# Mutations in a minibinder designed against RibT

The target is the RibT protein from Lactobacillaceae.

Target sequence: MLIKYSNDNRKVAMGFLSYISDLKELSNLEREIDLFENDDTRQLYLWKSEFADYAGVVAISIESNCIYIEYFSLNPSFRSQSNEFLIYDELKAIYPDKIILGNRKLVNSIRDWEKQKLLIDNEEVETD

Starting binder sequence: SEDEEDDEAEREIRGRRIAALLSMLKKLFRRYRRSDGSPFQRYRRKQRIAFLLSLLIDYISDAQ

Co-folded model of the target and the binder:
Amino acid sequence: MLIKYSNDNRKVAMGFLSYISDLKELSNLEREIDLFENDDTRQLYLWKSEFADYAGVVAISIESNCIYIEYFSLNPSFRSQSNEFLIYDELKAIYPDKIILGNRKLVNSIRDWEKQKLLIDNEEVETD
Amino acid sequence: SEDEEDDEAEREIRGRRIAALLSMLKKLFRRYRRSDGSPFQRYRRKQRIAFLLSLLIDYISDAQ
């Protein structure tokens, strides 16, 4: 379950974001998290698995036509395609009219997720 | 062999992806020209532009 970041969760969010190599420098990490706090075209989410407390973080940029996943970091024990697909499903539920785009590491999993969605849409031949 | 409905749905989604990529690239190029942000943010923006351009080219080159 995606939960909107708040400053009360800053330490938790920084912990997950620090797995990302570009954000290992503390000054870069603090600048980025501040940007996500202060820009309403950006949103930072914490991700809660069904079986654990916070298990990851997802940072997006919000556009009129799409969302772009800038940062995506899961606890190592939760890194799986099925958890990635759960997160993409939740993002689609929050932004139903927007295309999901992601960084280079996510391109293949997003493509596989989209193929799955196309198969479901074709099988359910109903008016939307 | 695939249904004609599958082909049309796939073509529409591809068109939406291209439009979204173009919109995002337009915004990023404006910021790039202005040199907005910290050195780290400018570095990240350049990488994002290069990646999104390569993705756009792939979608356009995948013409039938």

All structures and binding effects described here are predicted by computation, and none has been measured in a laboratory.

## 1. p.Ile13Leu/p.Arg31Lys

The p.Ile13Leu/p.Arg31Lys pair likely gives a tighter binder than the starting design, and this mutant becomes the running best. In the binder's first helix, residue 13 shifts its contact from target Leu118 to Glu114. Lys31, like the arginine before it, places a positive charge near target Arg42. Leucine's different branching may fit the surface better, but neither mutation is tested alone here.

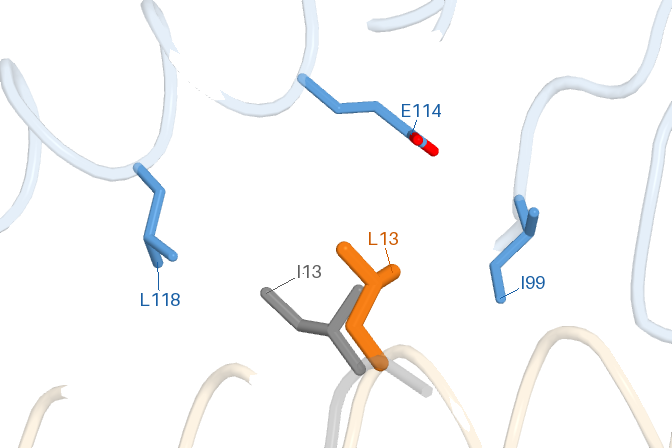
The p.Ile13Leu site with target Ile99, Glu114 and Leu118, showing the old side chain in gray, the new one in orange and target residues in blue. In every panel, a dashed line is a polar contact in that particular model; the text follows the consensus of the predictions, so the two can differ.

## 2. p.Leu13Phe/p.Leu55Tyr

After p.Leu13Phe/p.Leu55Tyr, the predicted interaction is essentially undisturbed. Binder Phe13 keeps the contact with target Glu114 and also reaches Ile99, while Tyr55, in the second helix, rests against target Val107 as leucine does. Both sites appear to have room for an aromatic ring, without a net benefit. The running best stays.

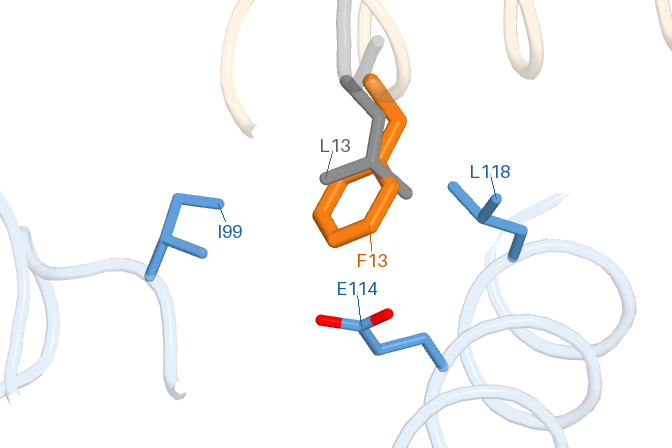
The p.Leu13Phe site with target Ile99, Glu114 and Leu118.

## 3. p.Phe40Trp

With p.Phe40Trp, the binder is predicted to grip the target less well, and the mutation is dropped. In the binder's second helix, Phe40 nestles among target Asp22, Leu23, Asn28 and Glu32. Tryptophan retains Asn28 and Glu32 but loses Asp22 and Leu23, which suggests that its larger ring cannot settle into the same space.

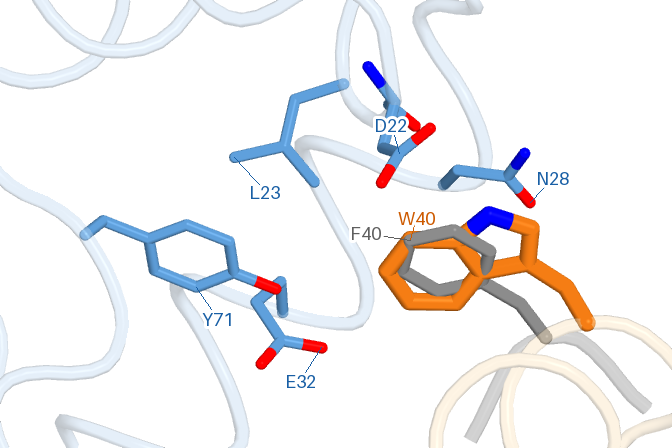
The p.Phe40Trp site with target Asp22, Leu23, Asn28, Glu32 and Tyr71.

## 4. p.Asp6Pro/p.Phe40His/p.Leu52Phe

The p.Asp6Pro/p.Phe40His/p.Leu52Phe combination is expected to make the binder much looser than the running best, and it is discarded. Binder Pro6 loses aspartate's hydrogen bond to target Asn122 and may disturb the first helix. The more polar His40 leaves phenylalanine's site and lies against target Arg31. Binder Phe52 makes fuller contact with target Tyr68, but this evidently does not compensate.

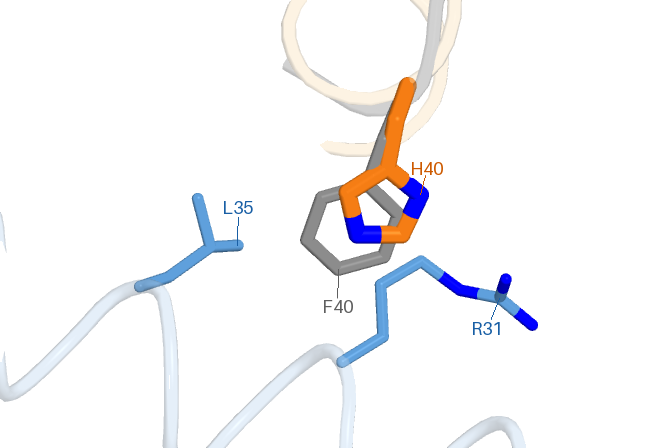
The p.Phe40His site with target Arg31 and Leu35, with the old binder superimposed on the new pose.

## 5. p.Glu5Tyr/p.Phe40Tyr/p.Gln41Arg

Due to p.Glu5Tyr/p.Phe40Tyr/p.Gln41Arg, the computed interaction is severely undermined, and the running best is retained. The mutant cannot be placed reliably on the target, so its contacts are unknown. Before mutation, binder Glu5 lies near the similarly charged target Glu126, and binder Gln41 grazes target Glu32 and Leu35. An added hydroxyl may suit the Phe40 site poorly, although any of the mutations could contribute.

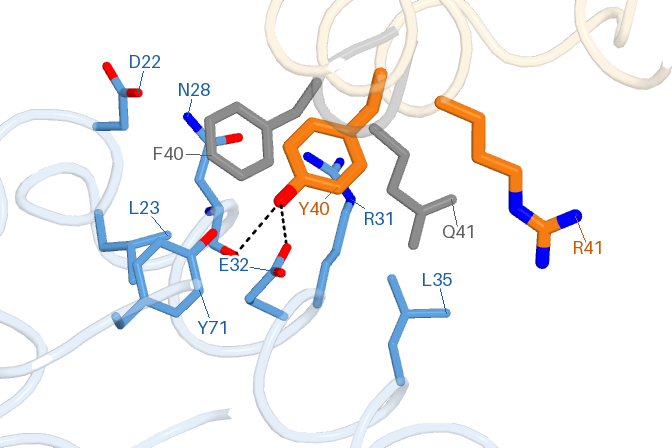
The p.Phe40Tyr/p.Gln41Arg sites with target Asp22, Leu23, Asn28, Arg31, Glu32, Leu35 and Tyr71.

## 6. p.Ser23Thr

With p.Ser23Thr, the modelled binder grips the target better, and this mutant becomes the running best. Ser23, in the binder's first helix, only brushes target Asn65. Threonine hydrogen-bonds to Asn65 and sits against both it and Glu63 in the same target loop. The extra methyl group probably adds contact surface while orienting the hydroxyl.

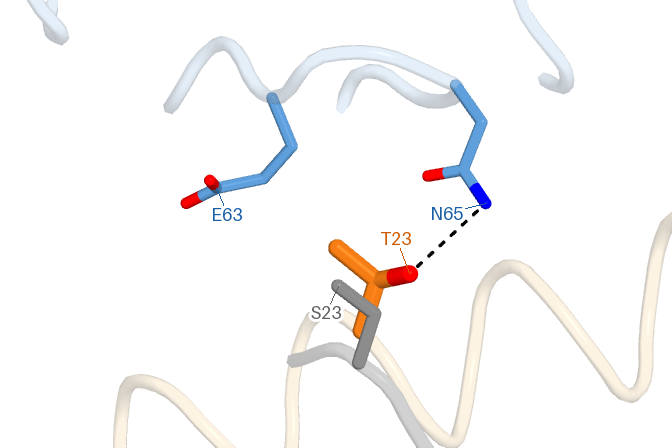
The p.Ser23Thr site with target Glu63 and Asn65.

## 7. p.Arg17Lys/p.Ala20Gly/p.Met24Leu

The p.Arg17Lys/p.Ala20Gly/p.Met24Leu set likely tightens binding relative to the running best, and all three mutations are carried forward. Binder Lys17 preserves the salt bridge to target Glu114 and lies along Ile99 and Leu101. Gly20 gives up alanine's close contacts with target Cys66, Ile99 and Leu101, while Leu24 keeps methionine's partners, Glu63, Cys66 and Tyr68. The first helix may seat better against this largely hydrophobic patch, but the individual contributions are unresolved.

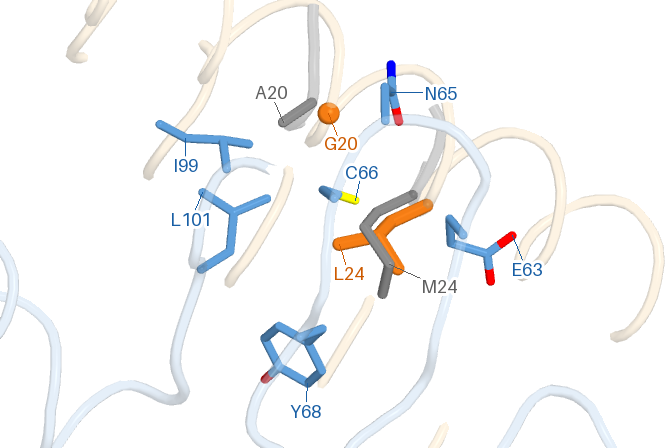
The p.Ala20Gly/p.Met24Leu sites with target Glu63, Asn65, Cys66, Tyr68, Ile99 and Leu101.

## 8. p.Lys27Leu/p.Arg44Lys

Following p.Lys27Leu/p.Arg44Lys, the modelled interaction is about as strong as before, so neither mutation is kept. Binder Leu27 forfeits lysine's hydrogen bond to target Thr41 and its salt bridge to Glu63. Binder Lys44 maintains the salt bridge to target Asp22 but loses arginine's contact with Tyr71. The polar contacts of Lys27 seem dispensable, perhaps because water competes for them.

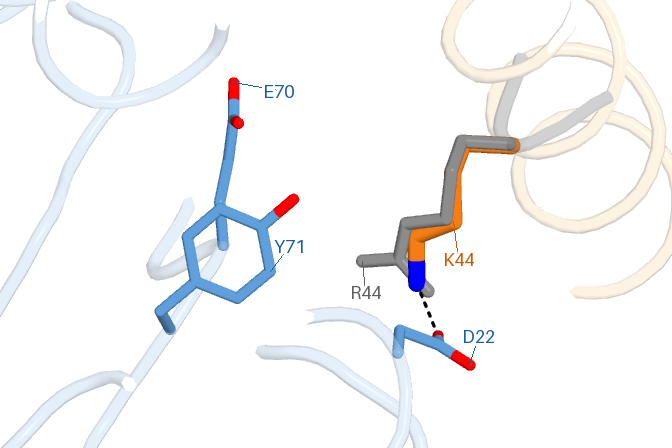
The p.Arg44Lys site with target Asp22, Glu70 and Tyr71.

## 9. p.Ala19Val/p.Arg44Lys/p.Arg48Asn

With p.Ala19Val/p.Arg44Lys/p.Arg48Asn, the predicted grip is about the same, and the running best stands. Binder Val19 loses the backbone hydrogen bond to target Asn65, and Lys44 again pairs with target Asp22. In the second helix, Asn48 trades arginine's salt bridge with target Glu70 for a hydrogen bond to Tyr68, and removes a positive charge near target Arg42. These gains and losses may cancel.

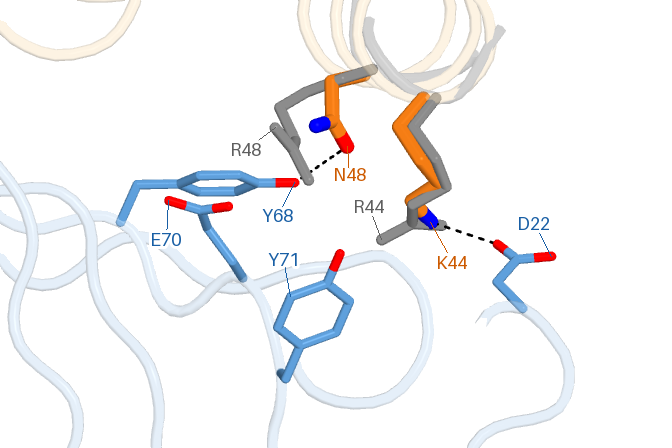
The p.Arg44Lys/p.Arg48Asn sites with target Asp22, Tyr68, Glu70 and Tyr71.

## 10. p.Ala19Tyr/p.Phe40Thr/p.Arg48Asn

The p.Ala19Tyr/p.Phe40Thr/p.Arg48Asn mutant is predicted to be a looser binder than the running best and is set aside. Binder Tyr19 preserves the backbone hydrogen bond to target Asn65, but Asn48 now makes only marginal contact with target Tyr68. The small Thr40 scarcely reaches target Asp22 and Asn28. Losing the phenyl ring is a plausible cause, consistent with the earlier mutants at position 40.

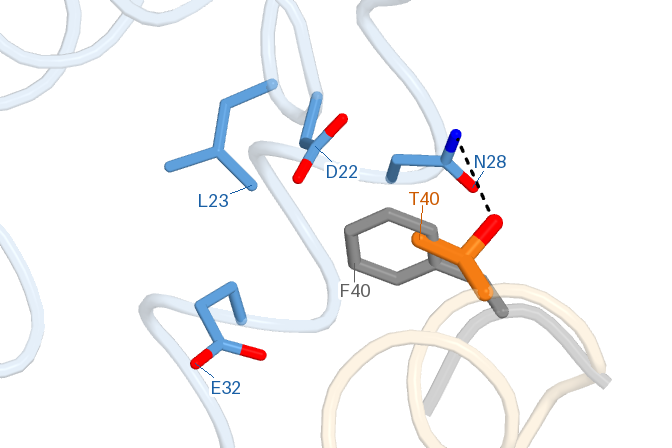
The p.Phe40Thr site with target Asp22, Leu23, Asn28 and Glu32.

## 11. p.Lys31Arg

Under p.Lys31Arg, the computed interaction is effectively unchanged, and the running best keeps lysine. The restored binder arginine forms a salt bridge with target Asp39 but remains near the positive target Arg42, which may limit the benefit. The similar performance of the two residues suggests that position 13 supplies the gain in mutant 1.

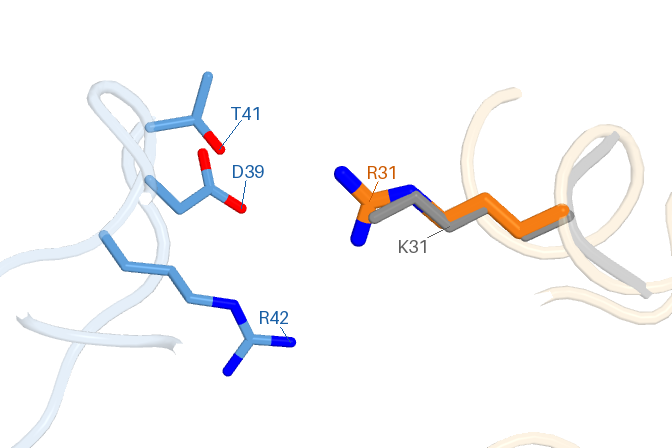
The p.Lys31Arg site with target Asp39, Thr41 and Arg42.

## 12. p.Leu28Phe/p.Lys31Arg

With p.Leu28Phe/p.Lys31Arg, the binder is expected to hold the target less firmly, and the pair is dropped. Binder Arg31 behaves as in mutant 11, which implicates Phe28. Leu28 has no stable target contact, and phenylalanine only skims target Ser61. Binder Leu24 and Arg48 lose close contact with target Glu63 and Glu70, respectively, so the bulky ring may unsettle its neighbours.

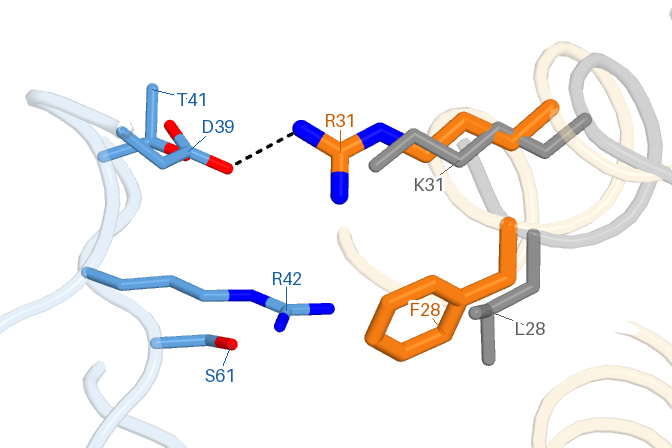
The p.Leu28Phe/p.Lys31Arg sites with target Asp39, Thr41, Arg42 and Ser61.

## 13. p.Glu2Ala/p.Ala19His

The p.Glu2Ala/p.Ala19His pair likely leaves the binder neither tighter nor looser than the running best, and it is not adopted. Binder Ala2 removes a negative charge near target Glu126 and makes no lasting contact of its own. His19 retains the hydrogen bond to target Asn65. Because that bond involves the binder's backbone, side-chain identity probably matters little there.

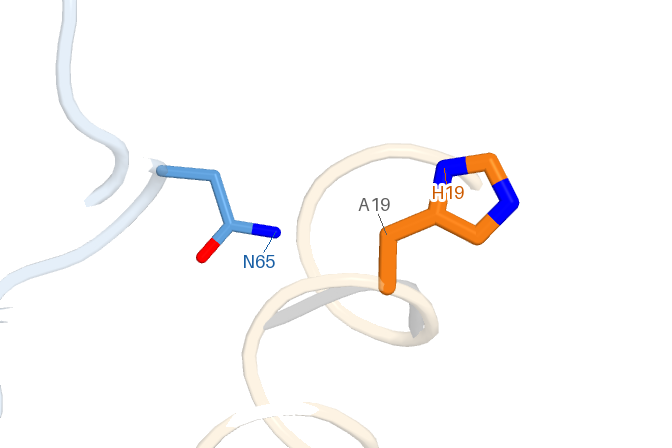
The p.Ala19His site with target Asn65.

## 14. p.Arg44Lys

With p.Arg44Lys alone, the predicted interaction is undisturbed, and the running best retains arginine. As in mutants 8 and 9, binder Lys44 keeps the salt bridge to target Asp22 and loses contact with Tyr71. A positive charge able to reach Asp22 appears sufficient here.

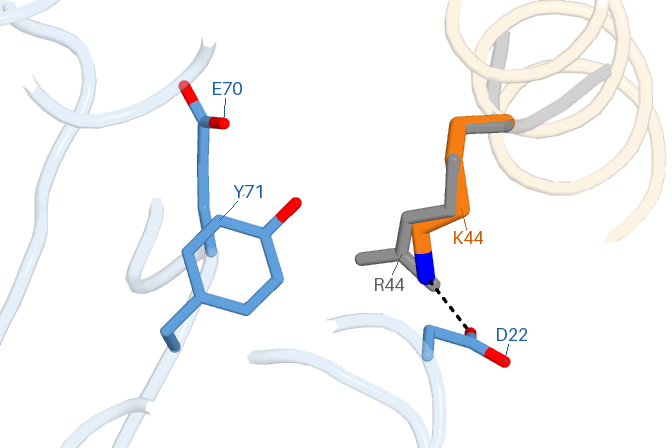
The p.Arg44Lys site with target Asp22, Glu70 and Tyr71.

## 15. p.Leu24Val

With p.Leu24Val, the modelled binder grips about as well as the running best, which stays in place. The shorter valine only lightly contacts leucine's partners, target Glu63, Cys66 and Tyr68, along with Leu101. Binder Lys17 and Leu55 gain contact with target Glu114 and Val107, respectively, which may offset the loss.

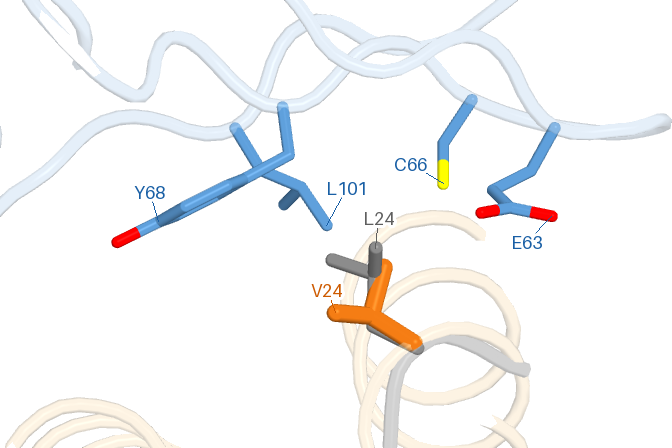
The p.Leu24Val site with target Glu63, Cys66, Tyr68 and Leu101.

## 16. p.Gly20His

The p.Gly20His mutation is predicted to make the binder far looser than the running best, and it is rejected. Binder Gly20 lightly contacts target Asn65, Cys66 and Leu101, whereas histidine presses against Asn65 and Ile99. Binder Ala19 loses its backbone hydrogen bond to Asn65, and Thr23 loses contact with target Glu63. The ring probably pushes the first helix off a loop that glycine or alanine lets it approach.

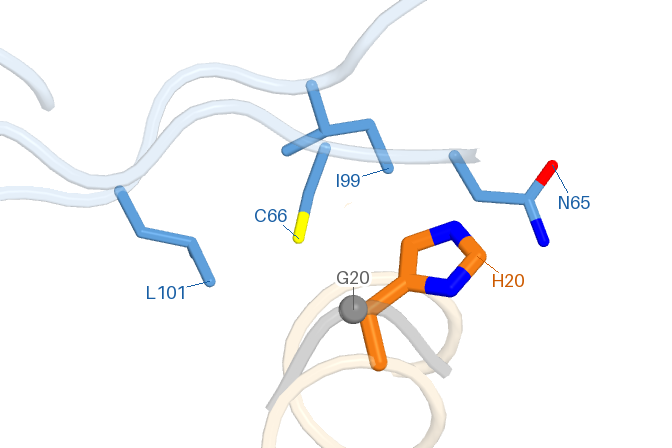
The p.Gly20His site with target Asn65, Cys66, Ile99 and Leu101.

## 17. p.Lys27Tyr/p.Gln47Thr

Due to p.Lys27Tyr/p.Gln47Thr, the predicted interaction is undermined, and neither mutation is kept. Binder Tyr27 loses lysine's bonds to target Thr41 and Glu63, but their loss is tolerated in mutant 8 and is unlikely to be the whole explanation. Binder Thr47 gives up glutamine's slight contact with target Asp22, and Arg44 no longer lies snugly against that residue. Tyrosine's bulk or threonine's weaker helix preference could be responsible.

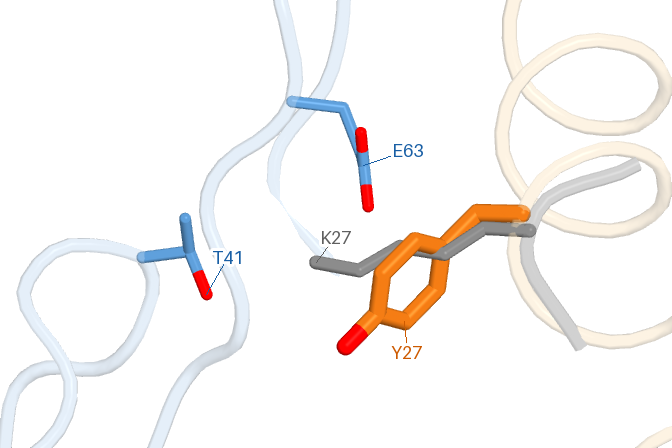
The p.Lys27Tyr site with target Thr41 and Glu63.

## 18. p.Lys31Arg/p.Pro39Ala/p.Arg48Asn

With p.Lys31Arg/p.Pro39Ala/p.Arg48Asn, the binder is predicted to grip the target better, and this mutant becomes the running best. Binder Arg31 stays near target Arg42, and neither proline nor alanine at position 39 makes a steady target contact. Asn48 hydrogen-bonds to both target Tyr68 and Glu70, replacing arginine's salt bridge and relieving its repulsion with Arg42. Binder Tyr43 gains a hydrogen bond to target Asp22, and Lys17 gains one to the backbone of target Ile100. Since Asn48 brings no net gain in mutants 9 and 10, Ala39 may help by letting the second helix adjust, although it is never tested alone.

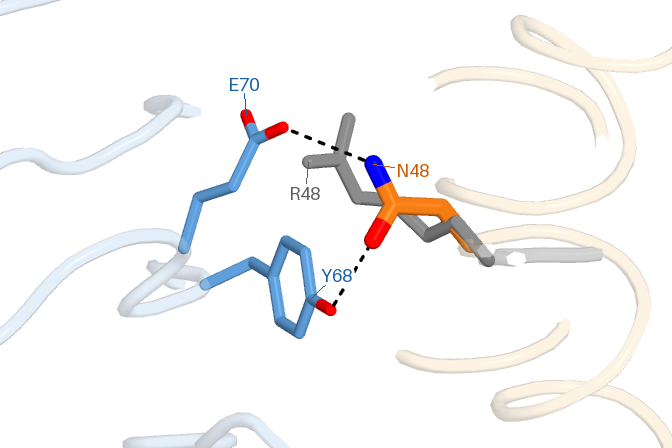
The p.Arg48Asn site with target Tyr68 and Glu70.

## Final design

Mutant 18 is the best design overall, with a confidently modelled interface and far better predicted binding than the start. It carries p.Ile13Leu/p.Arg17Lys/p.Ala20Gly/p.Ser23Thr/p.Met24Leu/p.Pro39Ala/p.Arg48Asn, with position 31 back to arginine.

Final binder sequence: SEDEEDDEAERELRGRKIAGLLTLLKKLFRRYRRSDGSAFQRYRRKQNIAFLLSLLIDYISDAQ

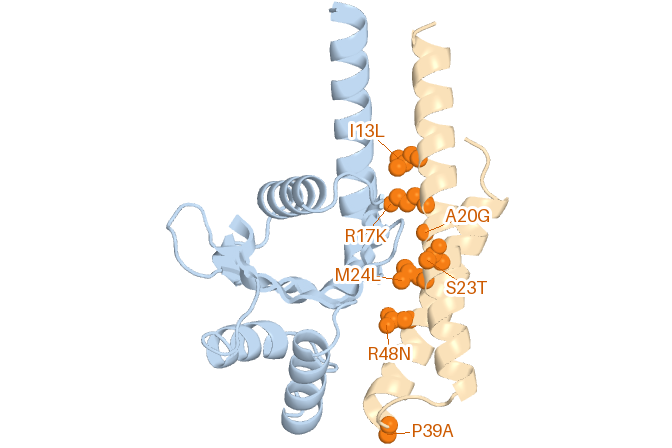
The final complex, with the target in pale blue, the binder in pale orange and side chains that differ from the start as orange spheres.

## What the predictions favor against RibT

In the binder's first helix, the predictions favor a very small residue at position 20 and threonine at 23, beside target Glu63 and Asn65. They also favor hydrophobic side chains at 13 and 24, and a lysine at 17 that crosses target Ile99 and Leu101 to reach Glu114.

In the second helix, they favor phenylalanine at 40, against target Asp22, Leu23 and Asn28, and arginine or lysine at 44 to pair with Asp22. Asparagine at 48 suits target Tyr68 and Glu70 in the final combination. Binder Phe51 remains against target Asn103, Arg104 and Val107, although its contribution is untested.

Positions 19 and 31 appear tolerant of the substitutions tried. The clearest changes to avoid are a bulky residue at 20 and replacement of Phe40, followed by phenylalanine at 28. Proline at 6 and the pairing of Tyr27 with Thr47 are also suspect, but occur only in combined mutants.